Engineer: The target is MYXO_02894, a UPF0102 protein from Myxococcia, or possibly one domain of it. Our binder is a nanobody, numbered sequentially along its chain.

Target: MTIEPQDRRRALGAAGEACAASHLESQGYRVLARNVRAGGVEIDLIVERAGLVVFVEVKTRSGRGFGLAHEAVDARKRARLVRGAAAWLASQSRPARRVRFDVISCERAAGGGFHLQHLEAAFDAGG

Starting nanobody: DVQLVESGGGLVQPGGSLRLSCAASESISSNAMLAWYRQGPGEQRELVAVIIKGVPPDYADSVKGRFTISRDNAKNMVYLLMSNLRPEDTAVYYCNRLIGSPWGQGTQVTVSS

Backbone model:
């Protein structure tokens, strides 16, 4: 069975997000939500640990050439993620003590897994 | 707790303008995320605008181009400048921090001819 390029890209994205979630769980985070829509924005992952709520953008690559582009989150994407975070937090019954925004880059490895880079506090959330 | 107090609401005609103010009871970090929300009759509270240092302000689609959020750190104030107001902007407006300040009483904005 041949998977079409778009279907493979969707499957790759889903696998990358699962890998990122597993990584975060291994670091002691609990996953609060995945692929949630808030404030008109889709948020890839929301995790928490000891009152810290982290909004995570997951970028997945197919293993073709890597670079530092995965570290860049342009100003427009940052603003959208902040809007999604604001909407999400307003709907929660328990307040967050701190908020952080992370980027996780997943690149497919030859062995069928992912090489993962986790950029904590990819941009300053204040507080 | 940092308390946030909204003011500046009122009755205004369609097409009019208002500036809402949000005063914090004590100093808030210049890096804090601050937002305006609104709640219309029988509706859930919805995000209107958000501001954080180092990131361009962002807005709900329904208010883009008409509303402007701003912050004066020296005065511990957050503002919402509303222009070209429409009847559907009628709501109680609230400001809040993303890190869990209590909700204030809000300030009523009524847009009616």
């Amino acid at each position: 069975m041949t998977i079409e390029p778009q279907d493979r890209r969707r499957a790759l994205g889903a696998a990358g997000e699962a890998c990122a979630a597993s990584h975060l769980e291994s670091q002691g985070y609990r996953v609060l939500a995945r692929n949630v829509r808030a404030g008109g924005v889709e948020i890839d992952l929301i995790v928490e640990r000891a009152g810290l709520v982290v909004f995570v953008e997951v970028k997945t690559r197919s293993g073709r050439g890597f670079g530092l582009a995965h570290e860049a989150v342009d100003a427009r994407k940052r603003a959208r993620l902040v809007r999604g975070a604001a909407a999400w937090l307003a709907s929660q019954s328990r307040p967050a003590r701190r908020v952080r925004f992370d980027v996780i880059s997943c690149e497919r490895a030859a062995g069928g897994g992912f090489h993962l880079q986790h950029l904590e506090a990819a941009f300053d959330a204040g507080g | 707790d940092v308390q946030l107090v909204e003011s500046g609401g009122g009755l205004v005609q369609p097409g009019g303008s208002l500036r809402l103010s949000c005063a914090a009871s004590e100093s808030i970090s210049s890096n804090a995320m601050l937002a305006w929300y609104r709640q219309g009759p029988g509706e859930q509270r919805e995000l209107v605008a958000v501001i954080i240092k180092g990131v361009p302000p962002d807005y709900a689609d329904s208010v883009k181009g008409r509303f402007t959020i701003s912050r004066d750190n020296a005065k511990n104030m957050v503002y919402l400048l509303m222009s070209n107001l429409r009847p559907e902007d009628t709501a109680v407006y609230y400001c809040n921090r993303l890190i869990g300040s209590p909700w204030g009483q809000g300030t009523q904005v009524t847009v009616s001819s």

Where does it sit?

Analyst: On the target's helix from A75 to A90, the loop and strand from P95 to F101, and the tail from F123 to G127. Every structure and binding effect here is computed, not measured.

Engineer: The binder's I99, in CDR3, rests against target R97 and R98. Would I99K hurt binding?

Analyst: No, it likely has no real effect. Lysine only grazes target A96 and G127, while contacts gained and lost elsewhere may cancel out. We keep the starting design.

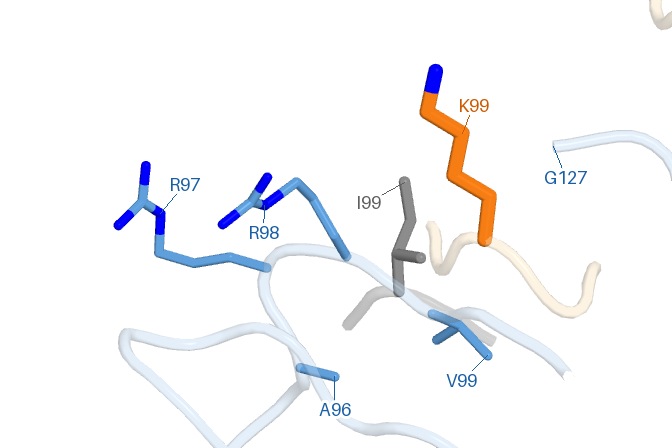
I99K beside target A96 to V99 and G127, with the old side chain gray, the new one orange and target residues blue. Dashes in these pictures mark polar contacts in a single prediction; the text counts only contacts that most of the models share.

Engineer: Our D58, in CDR2, lies against target A79 and forms a salt bridge with R83. Characterise the outcome of D58L.

Analyst: Impaired binding is predicted, and the mutant has no reliable pose. Leucine cannot pair with arginine's charge, which probably explains it.

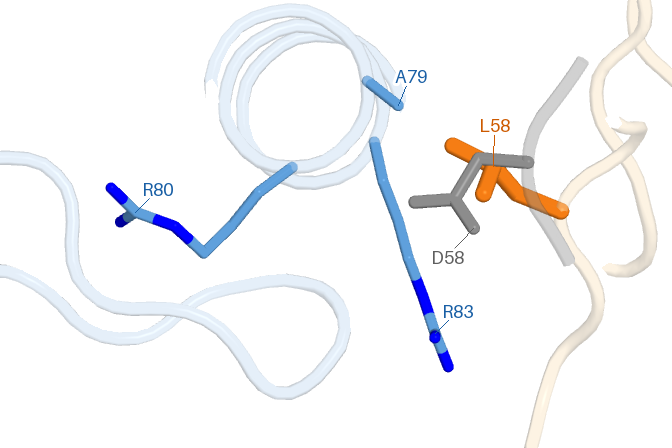
D58L near target A79, R80 and R83.

Engineer: Back to our I99, against target R97 and R98. How does I99V affect the bound state?

Analyst: It is greatly stabilised in the prediction, making this mutant the current lead. The pose shifts, and valine meets target A96, R98, V99 and G127. Our M33 gains a backbone hydrogen bond to target A125, and our L98 reaches target A85 and V99. The shorter side chain may let CDR3 settle more closely.

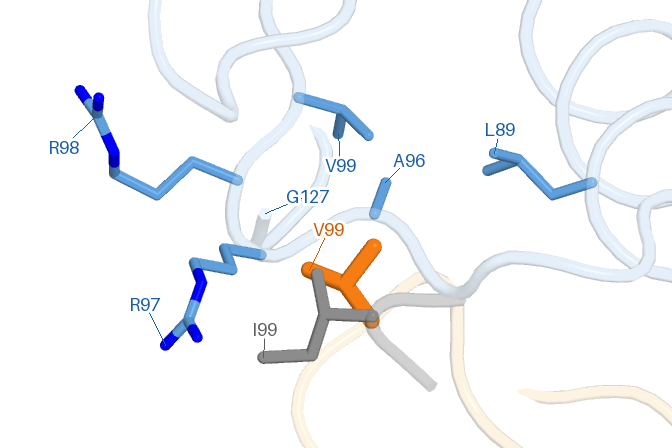
I99V among target L89, A96 to V99 and G127.

Engineer: Our K53, in CDR2, has no lasting target contact. Would K53R be worth keeping?

Analyst: No, predicted binding declines. Arginine makes no stable contact either, so the interface offers no explanation.

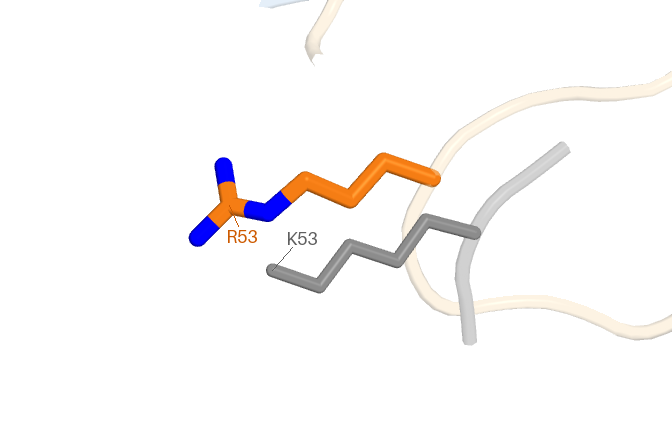
K53R, with no target residue close enough to draw.

Engineer: Our A32, in CDR1, brushes target A125 and G126, and our V99 meets target A96, R98, V99 and G127. Should I worry about A32S with V99I?

Analyst: Yes, binding is predicted to worsen. Serine skims target G126 and G127, while isoleucine trades A96 and G127 for R97. Undoing the helpful valine is a plausible cause, though serine's share is unknown.

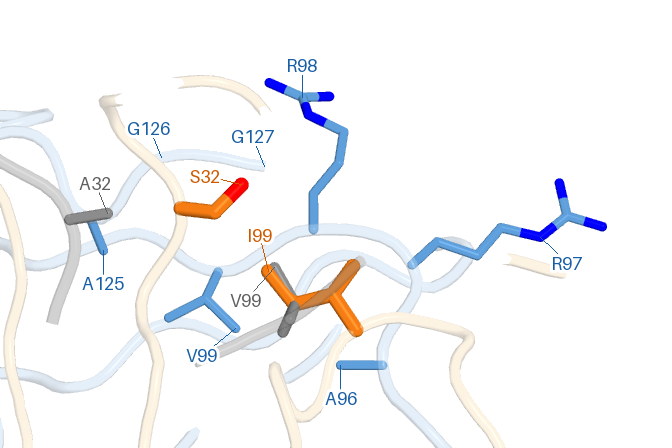
V99I and A32S with target A96 to V99 and A125 to G127.

Engineer: Our V55, in CDR2, touches target A79. Is binding lower or higher after V55L?

Analyst: Neither; it is computed to be essentially the same. Leucine lies against target A75 and R78 instead, apparently an even exchange, so the current lead stands.

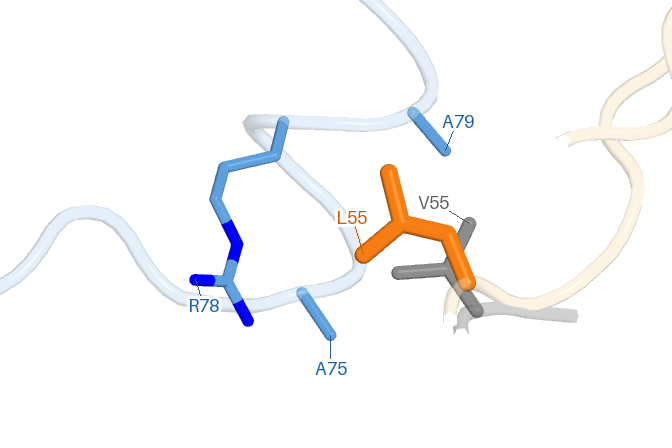
V55L near target A75, R78 and A79, with the old binder laid onto the new pose.

Engineer: Our L34, in CDR1, makes no consistent target contact. Would L34V hurt?

Analyst: No, little change is expected. Valine stays off the target too, but the pose moves. Our Y37 and V50 gain contacts on the target helix while our L98 loses several, perhaps balancing out. It is not carried forward.

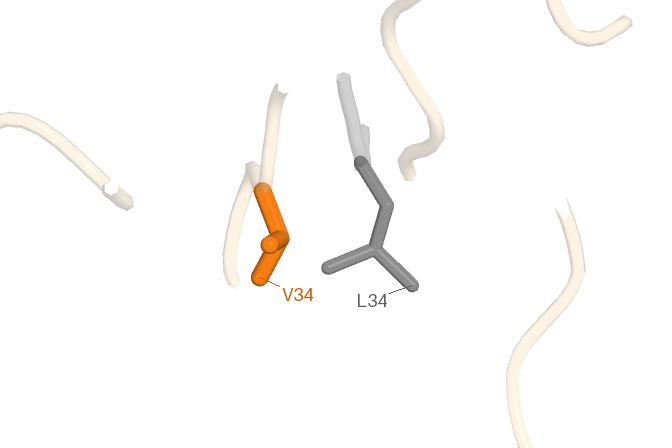
L34V, with no target residue within drawing range.

Engineer: Take our V55 again, on target A79. What is the outcome of V55Y?

Analyst: Weaker predicted binding. Tyrosine touches target A75 and A79, but our V99 loses target A96. A rigid ring against these small alanines may nudge the binder out of place.

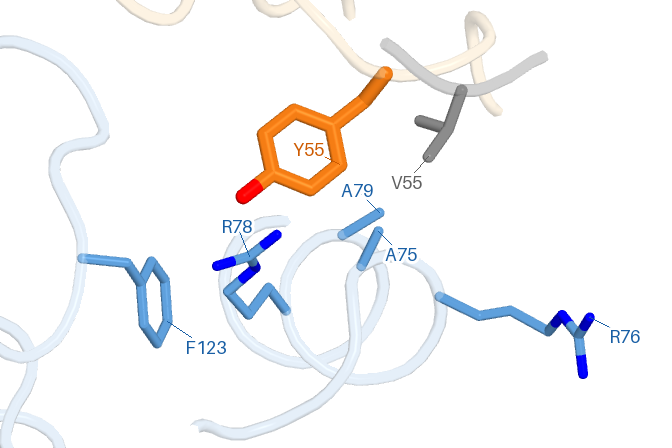
V55Y near target A75, R78, A79 and F123.

Engineer: Our G54, in CDR2, holds no regular target contact. What does G54N do to the bound state?

Analyst: The model has it destabilised. Asparagine finds no partner, and our V99 again loses target A96. The loop may need glycine's backbone freedom, though the contacts cannot show that.

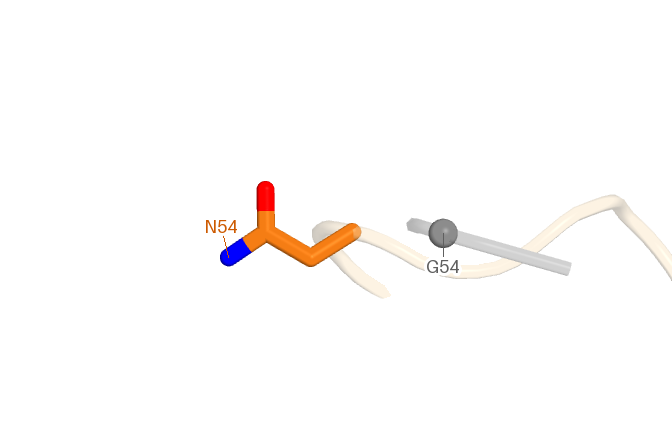
G54N, with no target residue near enough to show.

Engineer: Our N31, in CDR1, lightly touches target D124, A125 and G126. Is N31G worth adopting?

Analyst: No, binding is expected to fall. Glycine no longer reaches target D124, and our V99 loses target A96. Extra flexibility might loosen CDR1 beside the tail.

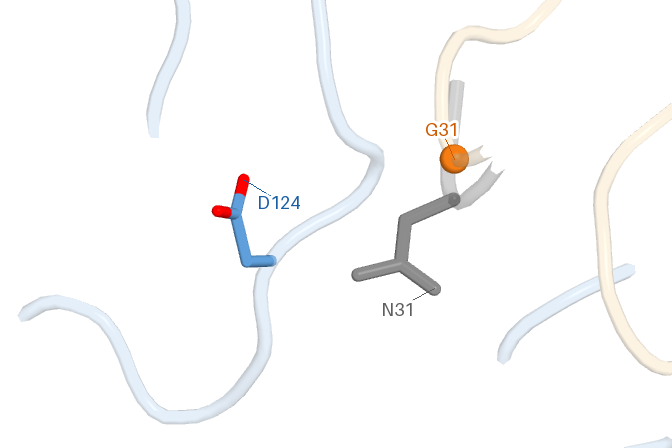
N31G beside target D124.

Engineer: I'm worried V55F might wreck binding, since our valine sits on target A79. Should I be?

Analyst: Yes, it is predicted to weaken binding. Like tyrosine, phenylalanine meets target A75 and A79, and our V99 loses target A96. With leucine tolerated, the likely trouble is the ring rather than tyrosine's hydroxyl.

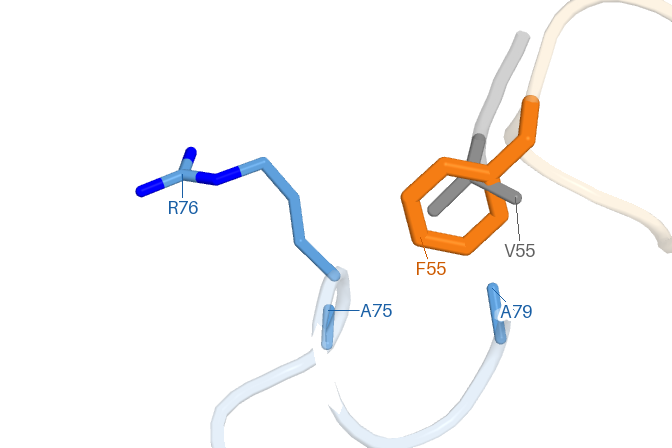
V55F near target A75, R76 and A79.

Engineer: In the current lead, our P56, in CDR2, has no persistent target contact. Is binding lower or higher after P56V?

Analyst: Lower, by prediction. Valine just grazes target A79, while our I52 slips from target V82 to A125. Proline's rigidity may help shape the loop.

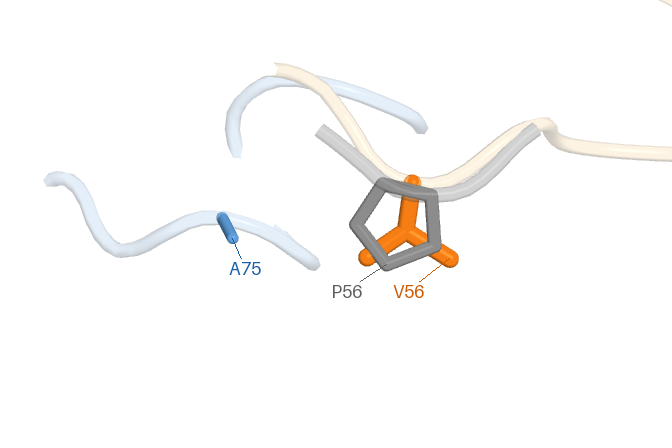
P56V near target A75, with the old binder laid onto the new pose.

Engineer: Our K53 remains off the target, while our L98, in CDR3, contacts target A85, A86, L89, V99 and F101. Would K53R with L98V hurt?

Analyst: No, the pair should help, and it becomes the current lead. Arginine still has no stable contact, and valine keeps only target A86 and L89. As the pose shifts, our M33 meets target F101, our V50 meets V82, and our Y37 hydrogen-bonds to the backbone of A86. K53R alone was unfavourable, so the smaller residue at 98 may allow better seating, but it is never tested alone.

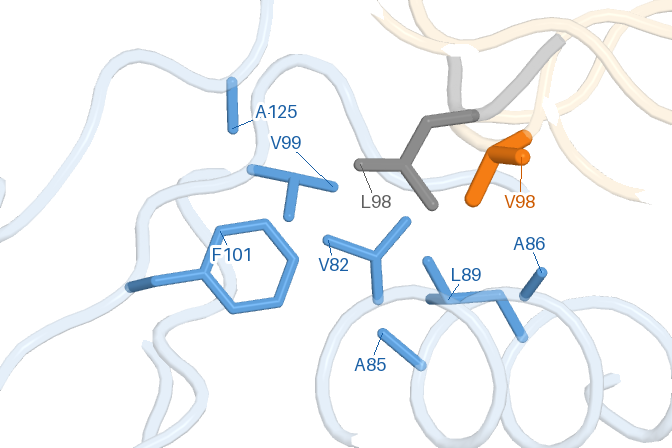
L98V among target A85, A86, L89, V99 and F101.

Engineer: Our V50, in CDR2, covers target V82, R83 and A86. Our V99 touches target R98 and V99, with a backbone hydrogen bond to A96. Characterise V50P with V99L.

Analyst: Essentially unchanged binding is predicted. Proline loses target A86, while leucine keeps the hydrogen bond and adds packing on target A96, R97 and G127. The effects could offset each other, and neither replacement is kept.

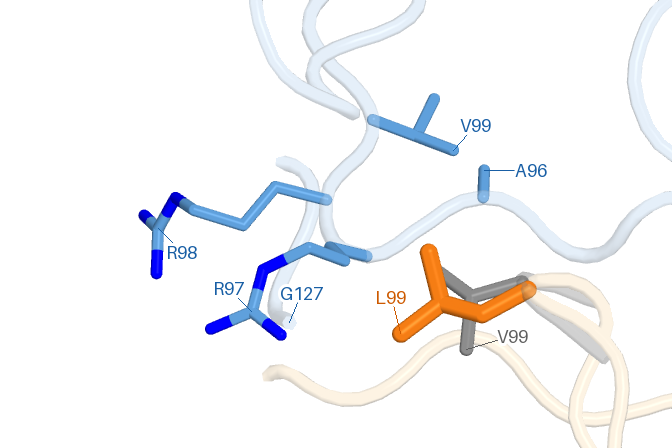
V99L with target A96 to V99 and G127.

Engineer: Our D58 still touches target A79 and pairs with R83. How does D58L affect the bound state in the current lead?

Analyst: It is severely destabilised in the model, again with no trustworthy pose. Losses in two backgrounds suggest the salt bridge anchors the binder.

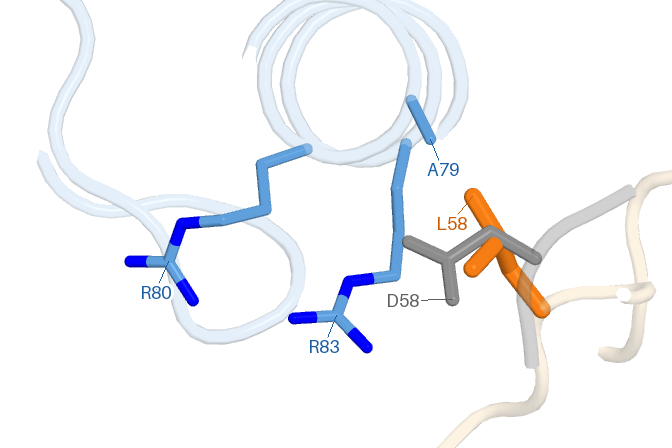
D58L beside target A79, R80 and R83.

Engineer: Our I52, in CDR2, sits against target V82 and A125. Would I52G be worth keeping?

Analyst: Yes, predicted binding improves, so this becomes the current lead. Glycine hardly touches target A125, but new backbone hydrogen bonds join our R53 to target A125 and our N31 to G127. Our M33 also meets target G126. Removing the side chain probably makes room for the tail to approach.

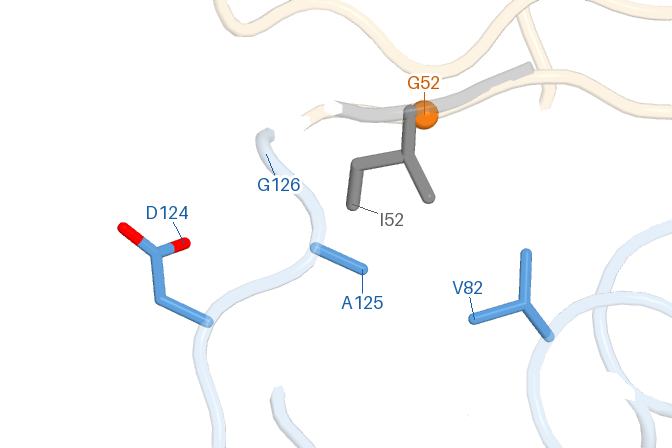
I52G with target V82, D124, A125 and G126.

Engineer: Our R53 now has that backbone bond to target A125, and our V98 rests on target A86. Should I worry about R53K with V98T?

Analyst: Yes, binding is computed to worsen. Lysine swaps the backbone bond for a salt bridge to target D124, and threonine stays on A86. Our M33 loses target V99, and our V99 loses its bond to target A96. The lost backbone bonds or a hydroxyl in nonpolar surroundings could be responsible; the replacements cannot be separated.

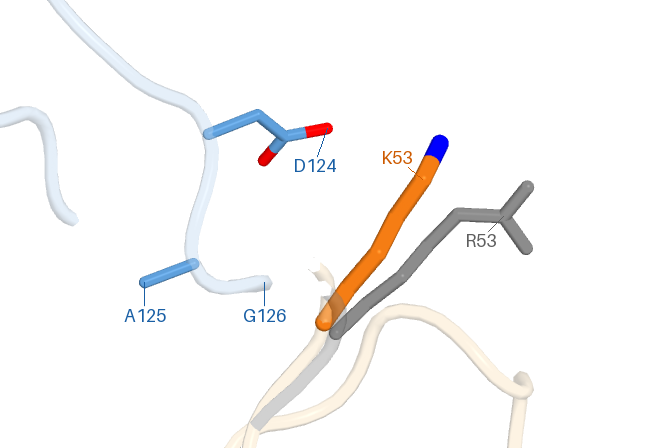
R53K near target D124, A125 and G126.

Engineer: Which design is best overall?

Analyst: The one carrying I52G, K53R, L98V and I99V. It is predicted to bind far better than the start, with a confidently modelled interface.

Final nanobody: DVQLVESGGGLVQPGGSLRLSCAASESISSNAMLAWYRQGPGEQRELVAVIGRGVPPDYADSVKGRFTISRDNAKNMVYLLMSNLRPEDTAVYYCNRVVGSPWGQGTQVTVSS

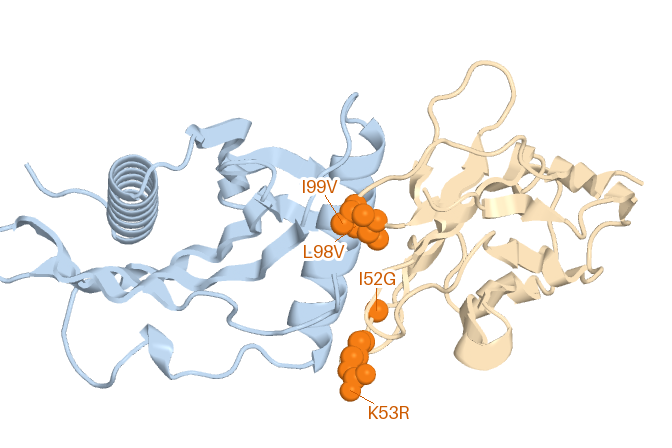
The final complex, with the target pale blue, the binder pale orange and side chains that differ from the start as orange spheres.

Engineer: So what does this target want from a binder?

Analyst: The predictions favor aspartate at binder position 58, facing target R83, amid hydrophobic cover for the helix from our Y37, L47, V50 and W103. Our M33 bridges the target's strand and tail. They also favor compact side chains: valine at 99, valine at 98 in combination with R53, and glycine at 52, which seems to let the binder's backbone bond to the tail. Position 55 suits valine or leucine.

The predictions argue against losing the charge at 58, putting aromatic rings at 55, or making the tested replacements of our N31, G54 and P56. Here, close fit and backbone hydrogen bonds appear to matter more than added bulk.